The target is ribosomal-protein-alanine acetyltransferase from Cyanophyceae: MANLPENYQLRLGKTSDRYLLINFLTRTYEEFFPEQKNLSHLADTVRQFFGLDTPLWIVEEQQKAIACLWMGSAVDQVTGDRYGHIFLIYVDPQHRRQGIASALIDRAKDWAKSRGQTRIGLQVFINNDNALNLYQNLGFQTRSLLMWKNI

The starting minibinder: SDEEKLKKFQEIMKEAAEKILSNPGADIDKIFRAALKLYKEYLKKIKDEENKKLLKEIFLFEMFGFLV

Co-folded model of the target and the binder:
Amino acid sequence: MANLPENYQLRLGKTSDRYLLINFLTRTYEEFFPEQKNLSHLADTVRQFFGLDTPLWIVEEQQKAIACLWMGSAVDQVTGDRYGHIFLIYVDPQHRRQGIASALIDRAKDWAKSRGQTRIGLQVFINNDNALNLYQNLGFQTRSLLMWKNI
Amino acid sequence: SDEEKLKKFQEIMKEAAEKILSNPGADIDKIFRAALKLYKEYLKKIKDEENKKLLKEIFLFEMFGFLV
């Protein structure tokens, strides 16, 4: 289990933390889809779907939330098996490279195990080299590629 | 049957996600809201409580599973 530096505190998110999830999702969408002008669907989606079966973990420094993991169960289309799927990992840029993402991934493993699941999974954009390197070093393996061709 | 509805819903959600990923000009908010409306409609049609859980899981996987 990866050790979290002593100045960080990890906790399970509560319903009152919904605004943090919305904020972290918004920051992520702005980074990946900078041309989008309206992201209000994120708040409505979180209100609809965030709950006990989609846990949120929050990392704080001095009571300020600076990272999160949001996940739930999914079904592997190849095997039909359920597994733990990571919807979001976000770490504030000023706090990156401190082992925070690794600690959050350990929580994702523990949650999936507690539900009788033996795998966790995620999707990542192919041009996100830092995330790809992190996940490869943590033992993630590519399962599939989405490919297309202009015609 | 619930099984047929789940398969159809998943096909439609995959198509919505592909529009977001393959079209830089896509209006993501509009696509998400259409998907959410459809989720609510299918939720009313699904009879079994376990299949209602699968409907939610399909939505989240297809619509959020590409943002890590």

All structures and outcomes here are computational predictions, judged at the binding interface rather than measured.

Do the binder edits alanine 26 to methionine and phenylalanine 32 to proline give the target a stronger partner?

No, a far weaker one is predicted, with no reliable bound structure. Originally, the Ala26 backbone hydrogen-bonds to target Gln36, and binder Phe32 rests against target His41. Proline may break the second helix, though its effect is not isolated. The starting design remains the parent sequence, the best so far and the basis for further edits.

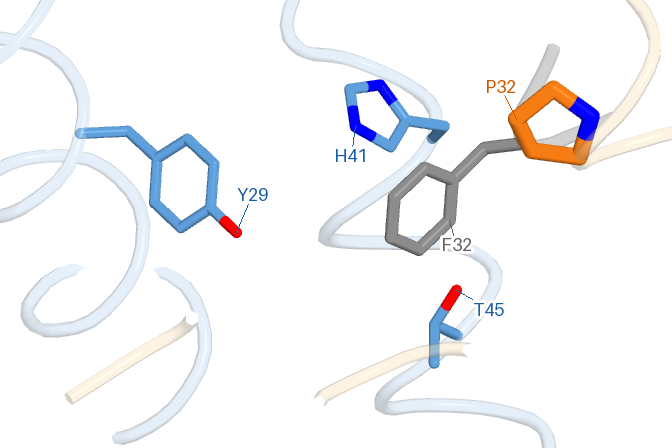
Phenylalanine 32 to proline near target Tyr29, His41 and Thr45, with the old side chain gray, the new one orange and target residues blue. In every panel, a dashed line is a polar contact in that particular model; a bond that most other predictions lack is treated as absent in the text.

Would leucine 54 to valine, leucine 60 to aspartate, glycine 65 to tyrosine and valine 68 to isoleucine be a step backward?

Yes, predicted binding worsens greatly, and the mutant cannot be placed with confidence. Binder Leu60 normally lies against target Phe49 and Phe87, where burying a charge is probably costly. Binder Val68 also has largely nonpolar partners, including target Ile86, Leu122 and Tyr135.

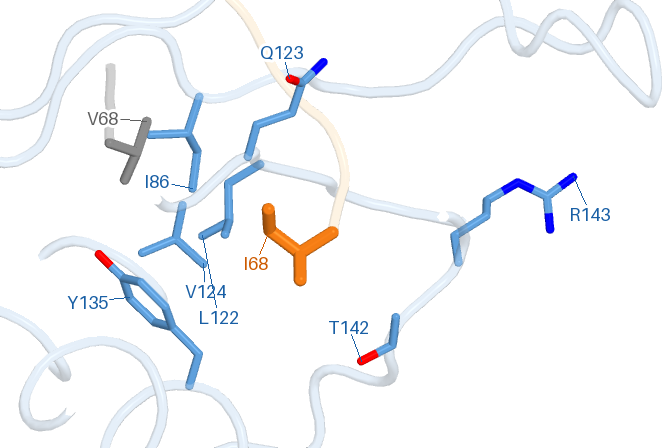
Valine 68 to isoleucine, laid onto the parent sequence's pose, near target Ile86, Leu122 and Tyr135.

Would aspartate 29 to histidine, tyrosine 39 to serine, methionine 63 to valine and valine 68 to threonine disrupt binding?

Yes, modelled binding is severely disrupted, and no convincing complex emerges. In the parent sequence, Asp29 hydrogen-bonds to target Asn38, Ser40 and His41, while Tyr39 covers target Gln48 and Phe49. Serine and threonine plausibly give up useful nonpolar surface.

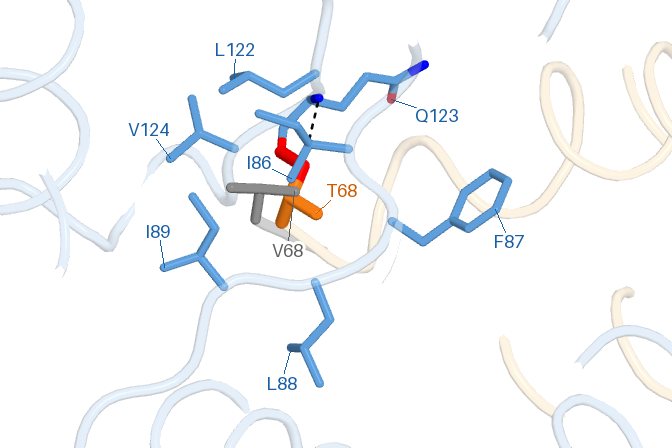
Valine 68 to threonine beside target Ile86, Phe87 and Leu122.

Do isoleucine 28 to leucine and phenylalanine 59 to valine weaken or strengthen the binder's grip?

Neither, the predicted grip is essentially unchanged. Binder Leu28 keeps target Phe33 and Gln36 and adds Tyr29, and binder Val59 still reaches target Phe49. Binder Asp29 loses hydrogen bonds to target Ser40 and His41, perhaps offsetting the added packing. The parent sequence stays.

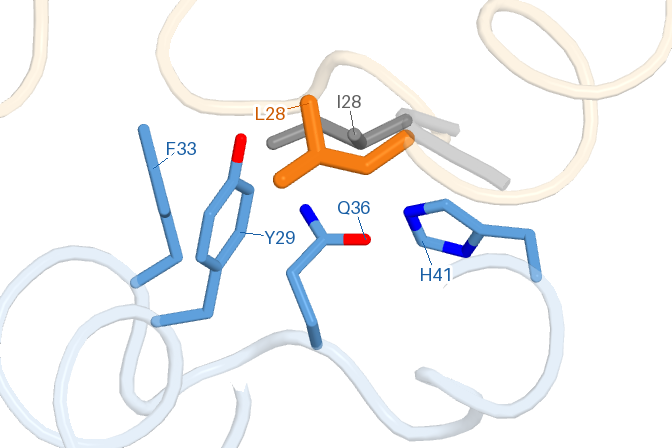
Isoleucine 28 to leucine among target Tyr29, Phe33, Gln36 and His41.

Does the mutant with isoleucine 28 to leucine, tyrosine 39 to leucine, leucine 60 to isoleucine and phenylalanine 61 to isoleucine hold on more tightly?

Seemingly not; its computed grip loosens. Binder Leu39 keeps target Phe49 but loses Gln48, while both new isoleucines retain their predecessors' partners. Target Phe49 also loses packing from binder Leu36 and a backbone hydrogen bond from binder Lys56, suggesting a poorer fit around this ring.

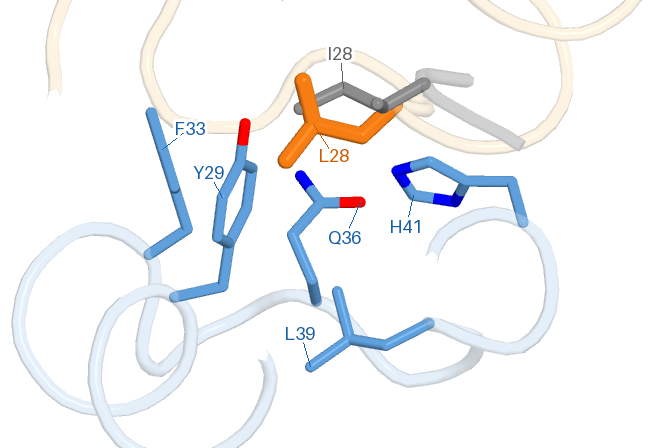
Isoleucine 28 to leucine near target Tyr29, Phe33, Gln36 and Leu39.

Can you tell whether isoleucine 28 to valine, phenylalanine 32 to tyrosine, phenylalanine 59 to methionine and glutamate 62 to valine make a stronger partner?

The prediction is a much weaker one, without a trustworthy bound position. The edits disturb binder Ile28, which meets target Phe33 and Gln36, and the binder rings facing target His41 and Phe49. With no new contacts to inspect, the cause stays unclear.

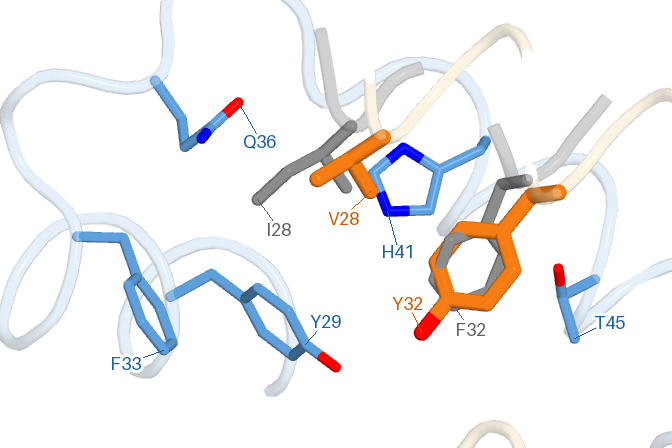
Isoleucine 28 to valine and phenylalanine 32 to tyrosine near target Tyr29, Phe33 and His41.

Would glutamine 10 to arginine and aspartate 29 to asparagine set this binder back?

No, they are a predicted step forward, and both enter the parent sequence. Binder Gln10 only grazes target Gln77, whereas the longer arginine lies against it and forms a hydrogen bond. Binder Asn29 keeps hydrogen bonds to target Asn38 and Ser40, though not His41. Arginine's reach may help, but neither edit is tested alone.

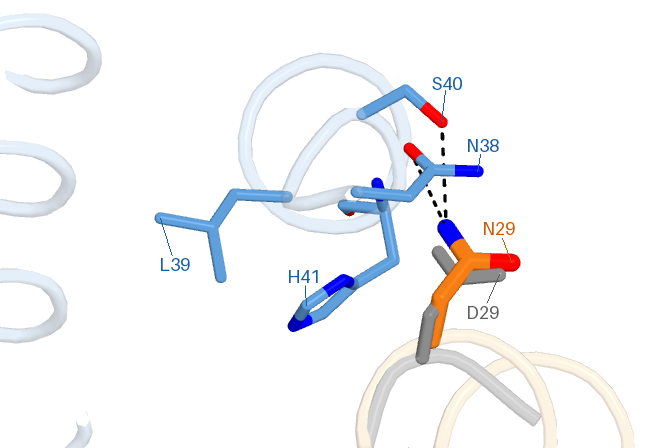
Aspartate 29 to asparagine beside target Asn38, Ser40 and His41.

Would leucine 36 to methionine and phenylalanine 61 to valine disrupt binding to the target?

No, they enhance predicted binding, and both are carried forward. Binder residue 36 trades target Phe49 for Asp44 and Thr45, perhaps through methionine's flexibility. Binder Val61 still touches target His85, and binder Leu60 gains target Trp70, suggesting that the helices settle more snugly.

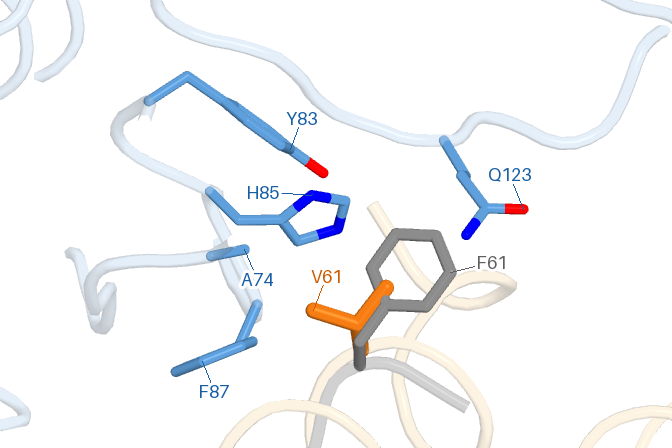
Phenylalanine 61 to valine near target Ala74, His85 and Phe87.

Do arginine 10 to leucine, isoleucine 28 to valine, phenylalanine 66 to arginine and leucine 67 to phenylalanine weaken or strengthen the grip?

They weaken it sharply in the model. Binder Leu10 cannot keep the hydrogen bond to target Gln77, and the shorter Val28 loses target Tyr29, Phe33 and His41. Binder residue 66 moves from target Phe125 to Gln123, and residue 67 from target Tyr29 to Phe125. Thinner coverage of the aromatic patch probably contributes.

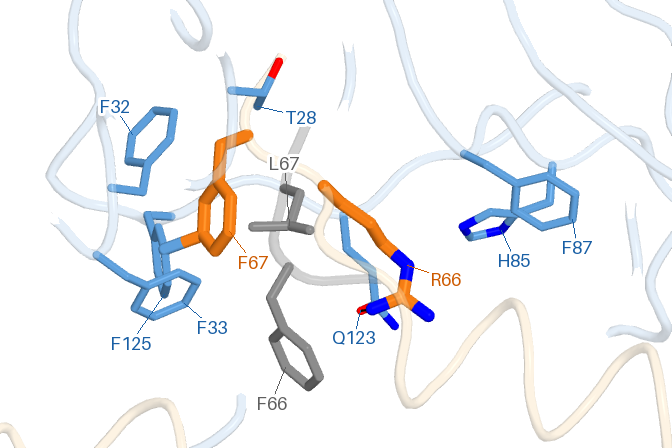
Leucine 67 to phenylalanine and phenylalanine 66 to arginine near target Phe33, Gln123 and Phe125.

Does the mutant with phenylalanine 32 to leucine and phenylalanine 64 to histidine hold the target more tightly?

Seemingly not; its predicted grip loosens greatly. Binder Phe64 sits among target Leu25, Tyr29, Thr45 and Trp70. Histidine hydrogen-bonds to target Tyr29 and Thr45 but retains only the Thr45 packing, and binder Leu32 loses target Tyr29. The polar bonds apparently cannot repay the lost hydrophobic contact.

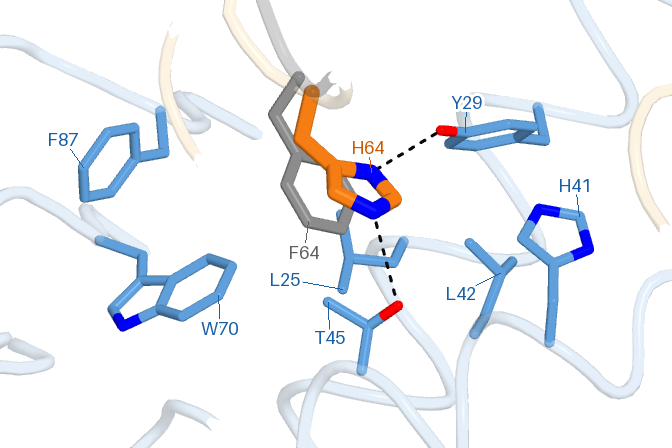
Phenylalanine 64 to histidine among target Leu25, Tyr29, Thr45 and Trp70.

Do arginine 33 to proline and leucine 67 to phenylalanine give the target a stronger partner?

No, a far weaker one is expected. Binder Arg33 hydrogen-bonds to target Ser40 and forms a salt bridge with target Asp44; proline does neither and may distort the helix. Binder Phe67 adds target Phe125 to its contacts without rescuing the mutant.

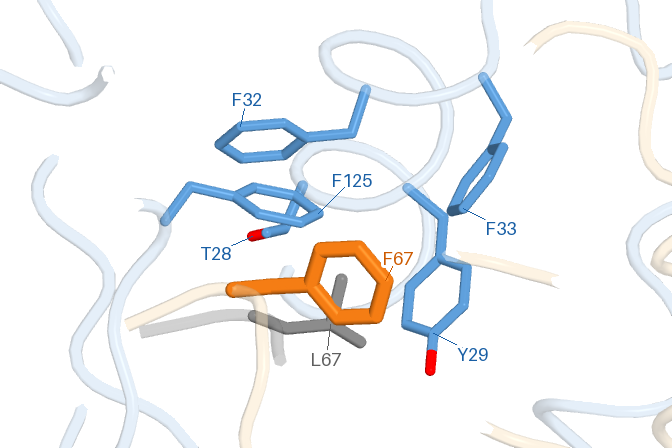
Leucine 67 to phenylalanine beside target Tyr29, Phe33 and Phe125.

Would glutamate 57 to histidine and glycine 65 to arginine be a step backward?

Yes, computed binding worsens greatly. Binder His57 gains hydrogen bonds to target Asp53 and the Ser73 backbone but forfeits glutamate's salt bridge with target Arg82. Binder Arg65 bonds to target Gln123 in place of glycine's backbone, while binder Leu67 leaves target Tyr29. The lost charge pair or the rearranged tail could be responsible.

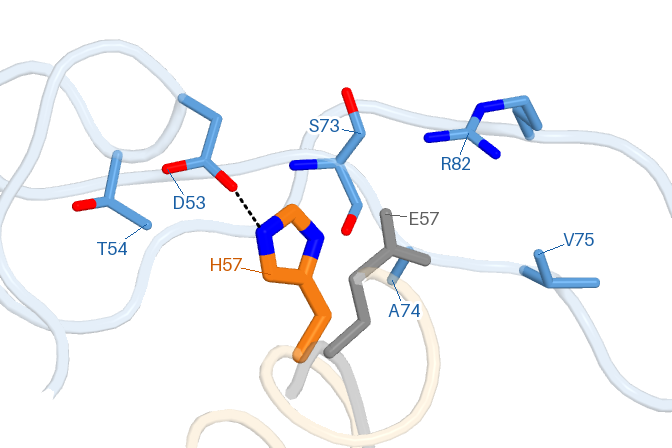
Glutamate 57 to histidine near target Asp53, Ser73 and Arg82.

Would phenylalanine 32 to leucine and valine 61 to tyrosine disrupt binding?

Yes, predicted binding suffers. Binder Tyr61 keeps target His85 and adds a hydrogen bond to target Gln123, while binder Leu32 exchanges target Tyr29 for Leu42. Binder Arg33 loses its links to target Ser40 and Asp44, which may outweigh the gains.

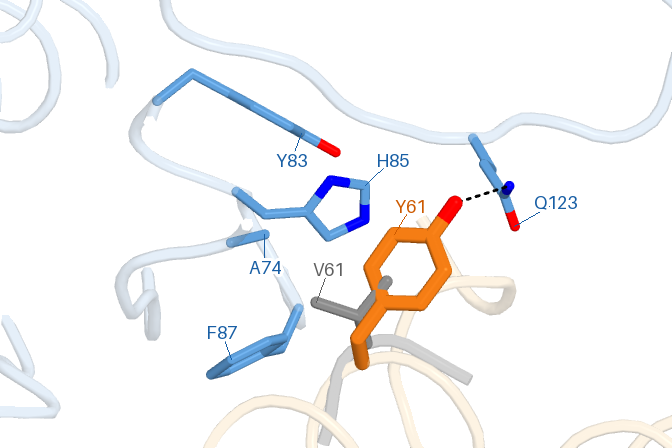
Valine 61 to tyrosine near target His85, Phe87 and Gln123.

Would you expect arginine 10 to leucine, tyrosine 39 to serine, leucine 54 to phenylalanine and phenylalanine 64 to arginine to weaken or strengthen the grip?

They drastically weaken the modelled grip, leaving the binder's placement uncertain. Binder Arg64 would bring charge into the hydrophobic pocket by target Leu25 and Trp70, a likely penalty. The binder side chains that bond to target Gln77 and, from position 39, cover target Phe49 are also gone.

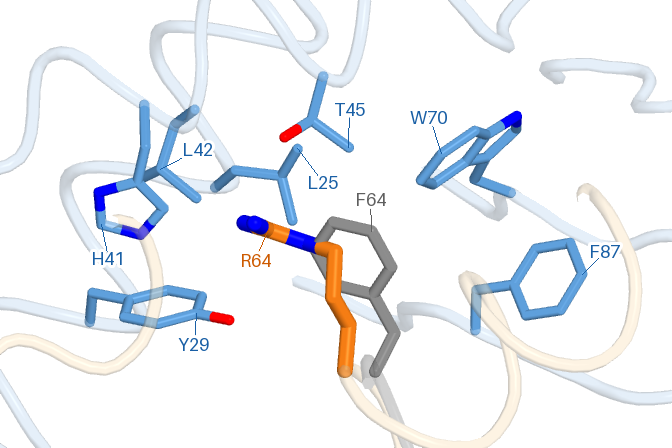
Phenylalanine 64 to arginine, laid onto the parent sequence's pose, among target Leu25, Tyr29 and Trp70.

Does the mutant with alanine 26 to methionine, arginine 33 to lysine, phenylalanine 59 to histidine and phenylalanine 64 to isoleucine hold on more tightly?

Seemingly not; the predicted hold is far looser, with no dependable complex. Isoleucine may fill the pocket around binder Phe64 poorly, and histidine offers target Phe49 a more polar neighbour. Lysine may also miss arginine's bonds to target Ser40 and Asp44.

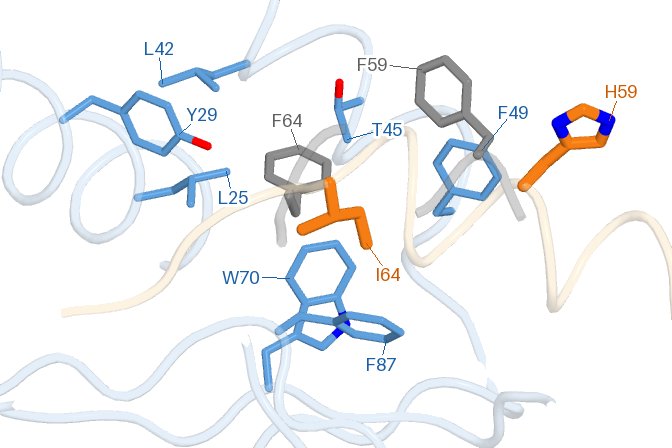
Phenylalanine 64 to isoleucine and phenylalanine 59 to histidine near target Leu25, Phe49 and Trp70.

Do phenylalanine 32 to leucine, arginine 33 to lysine, phenylalanine 64 to asparagine and valine 68 to lysine make a stronger partner?

No, a much weaker one is computed. Binder Asn64 abandons phenylalanine's pocket contacts and touches only target Phe87, while binder Lys33 loses target Ser40 and Asp44. Binder Lys68 leaves target Ile86 and Tyr135 for Thr28, approaching target Arg96, where like charges probably repel.

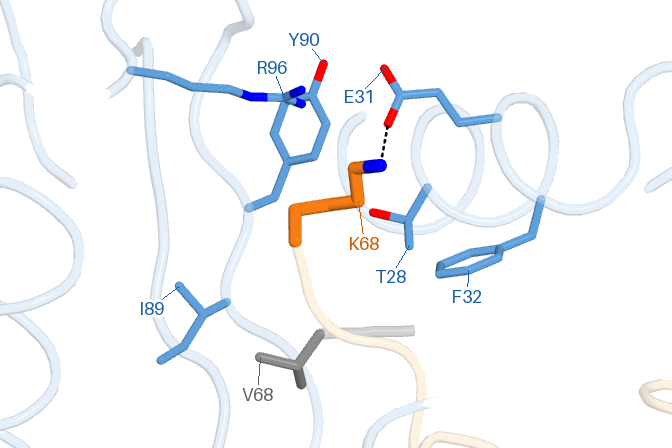
Valine 68 to lysine, with the old binder laid onto the new pose, near target Thr28 and Arg96.

Would leucine 60 to methionine and glycine 65 to serine be a step backward?

Yes, predicted binding worsens. Binder Met60 keeps target Phe49, Trp70 and Phe87, and binder Ser65 hydrogen-bonds to target His85 and Gln123, replacing glycine's backbone bond. These contacts do not explain the decline, though elsewhere binder Lys56 loses its bond to the backbone of target Phe49.

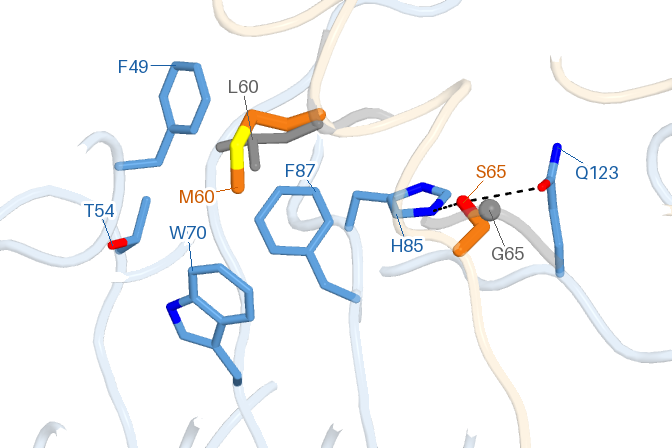
Leucine 60 to methionine and glycine 65 to serine near target Phe49, Trp70, His85 and Gln123.

Would alanine 16 to lysine, serine 22 to threonine, lysine 40 to phenylalanine and lysine 53 to glutamine disrupt binding?

No, they enhance modelled binding, and all are kept. These positions have little or no steady contact in the parent sequence. Now binder Thr22 meets target Trp148, Phe40 lies against target Gln48, and Gln53 hydrogen-bonds to target Asp53, while binder Lys16 stays unengaged. The gain plausibly comes from widening the interface.

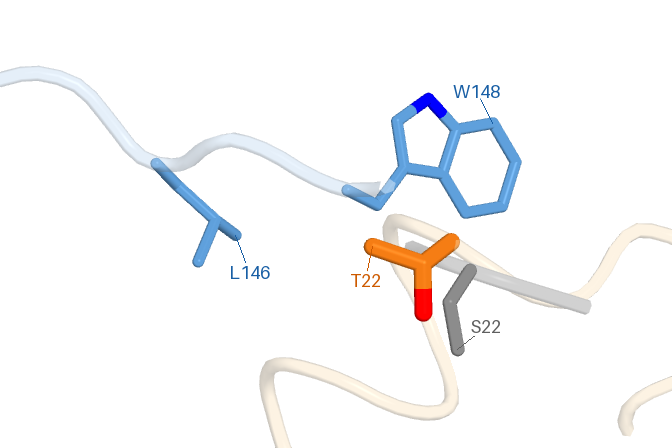
Serine 22 to threonine beside target Leu146 and Trp148.

This mutant is the best overall, predicted to bind far better than the starting design: SDEEKLKKFREIMKEKAEKILTNPGADINKIFRAAMKLYFEYLKKIKDEENKQLLKEIFLVEMFGFLV

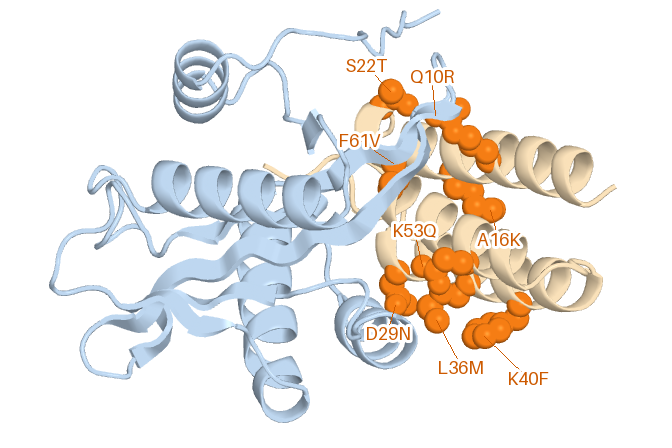
The final complex, with the target pale blue, the binder pale orange and side chains that differ from the start as orange spheres.

For this target, the predictions favor a hydrophobic centre on the binder: phenylalanine at 64 for the pocket of target Leu25, Tyr29 and Trp70; Ile28 and Phe32 against target Tyr29 and His41; and Tyr39, Leu60 and a nonpolar residue 59 around target Phe49. Flexible Met36 and compact Val61 suit the binder as a pair, and its tail fares best with Gly65 followed by nonpolar residues.

Around that centre, they favor salt bridges from binder Arg33, Lys56 and Glu57 to target Asp44, Asp53 and Arg82, respectively. Binder Arg10, Asn29 and Gln53 supply polar partners at the rim, with Thr22 and Phe40 adding packing.

They disfavor proline in the second helix, polar or charged side chains at binder positions 60, 64 and 68, and trading packing or salt bridges for extra hydrogen bonds. Because every mutant combines edits, each single-position preference remains an inference.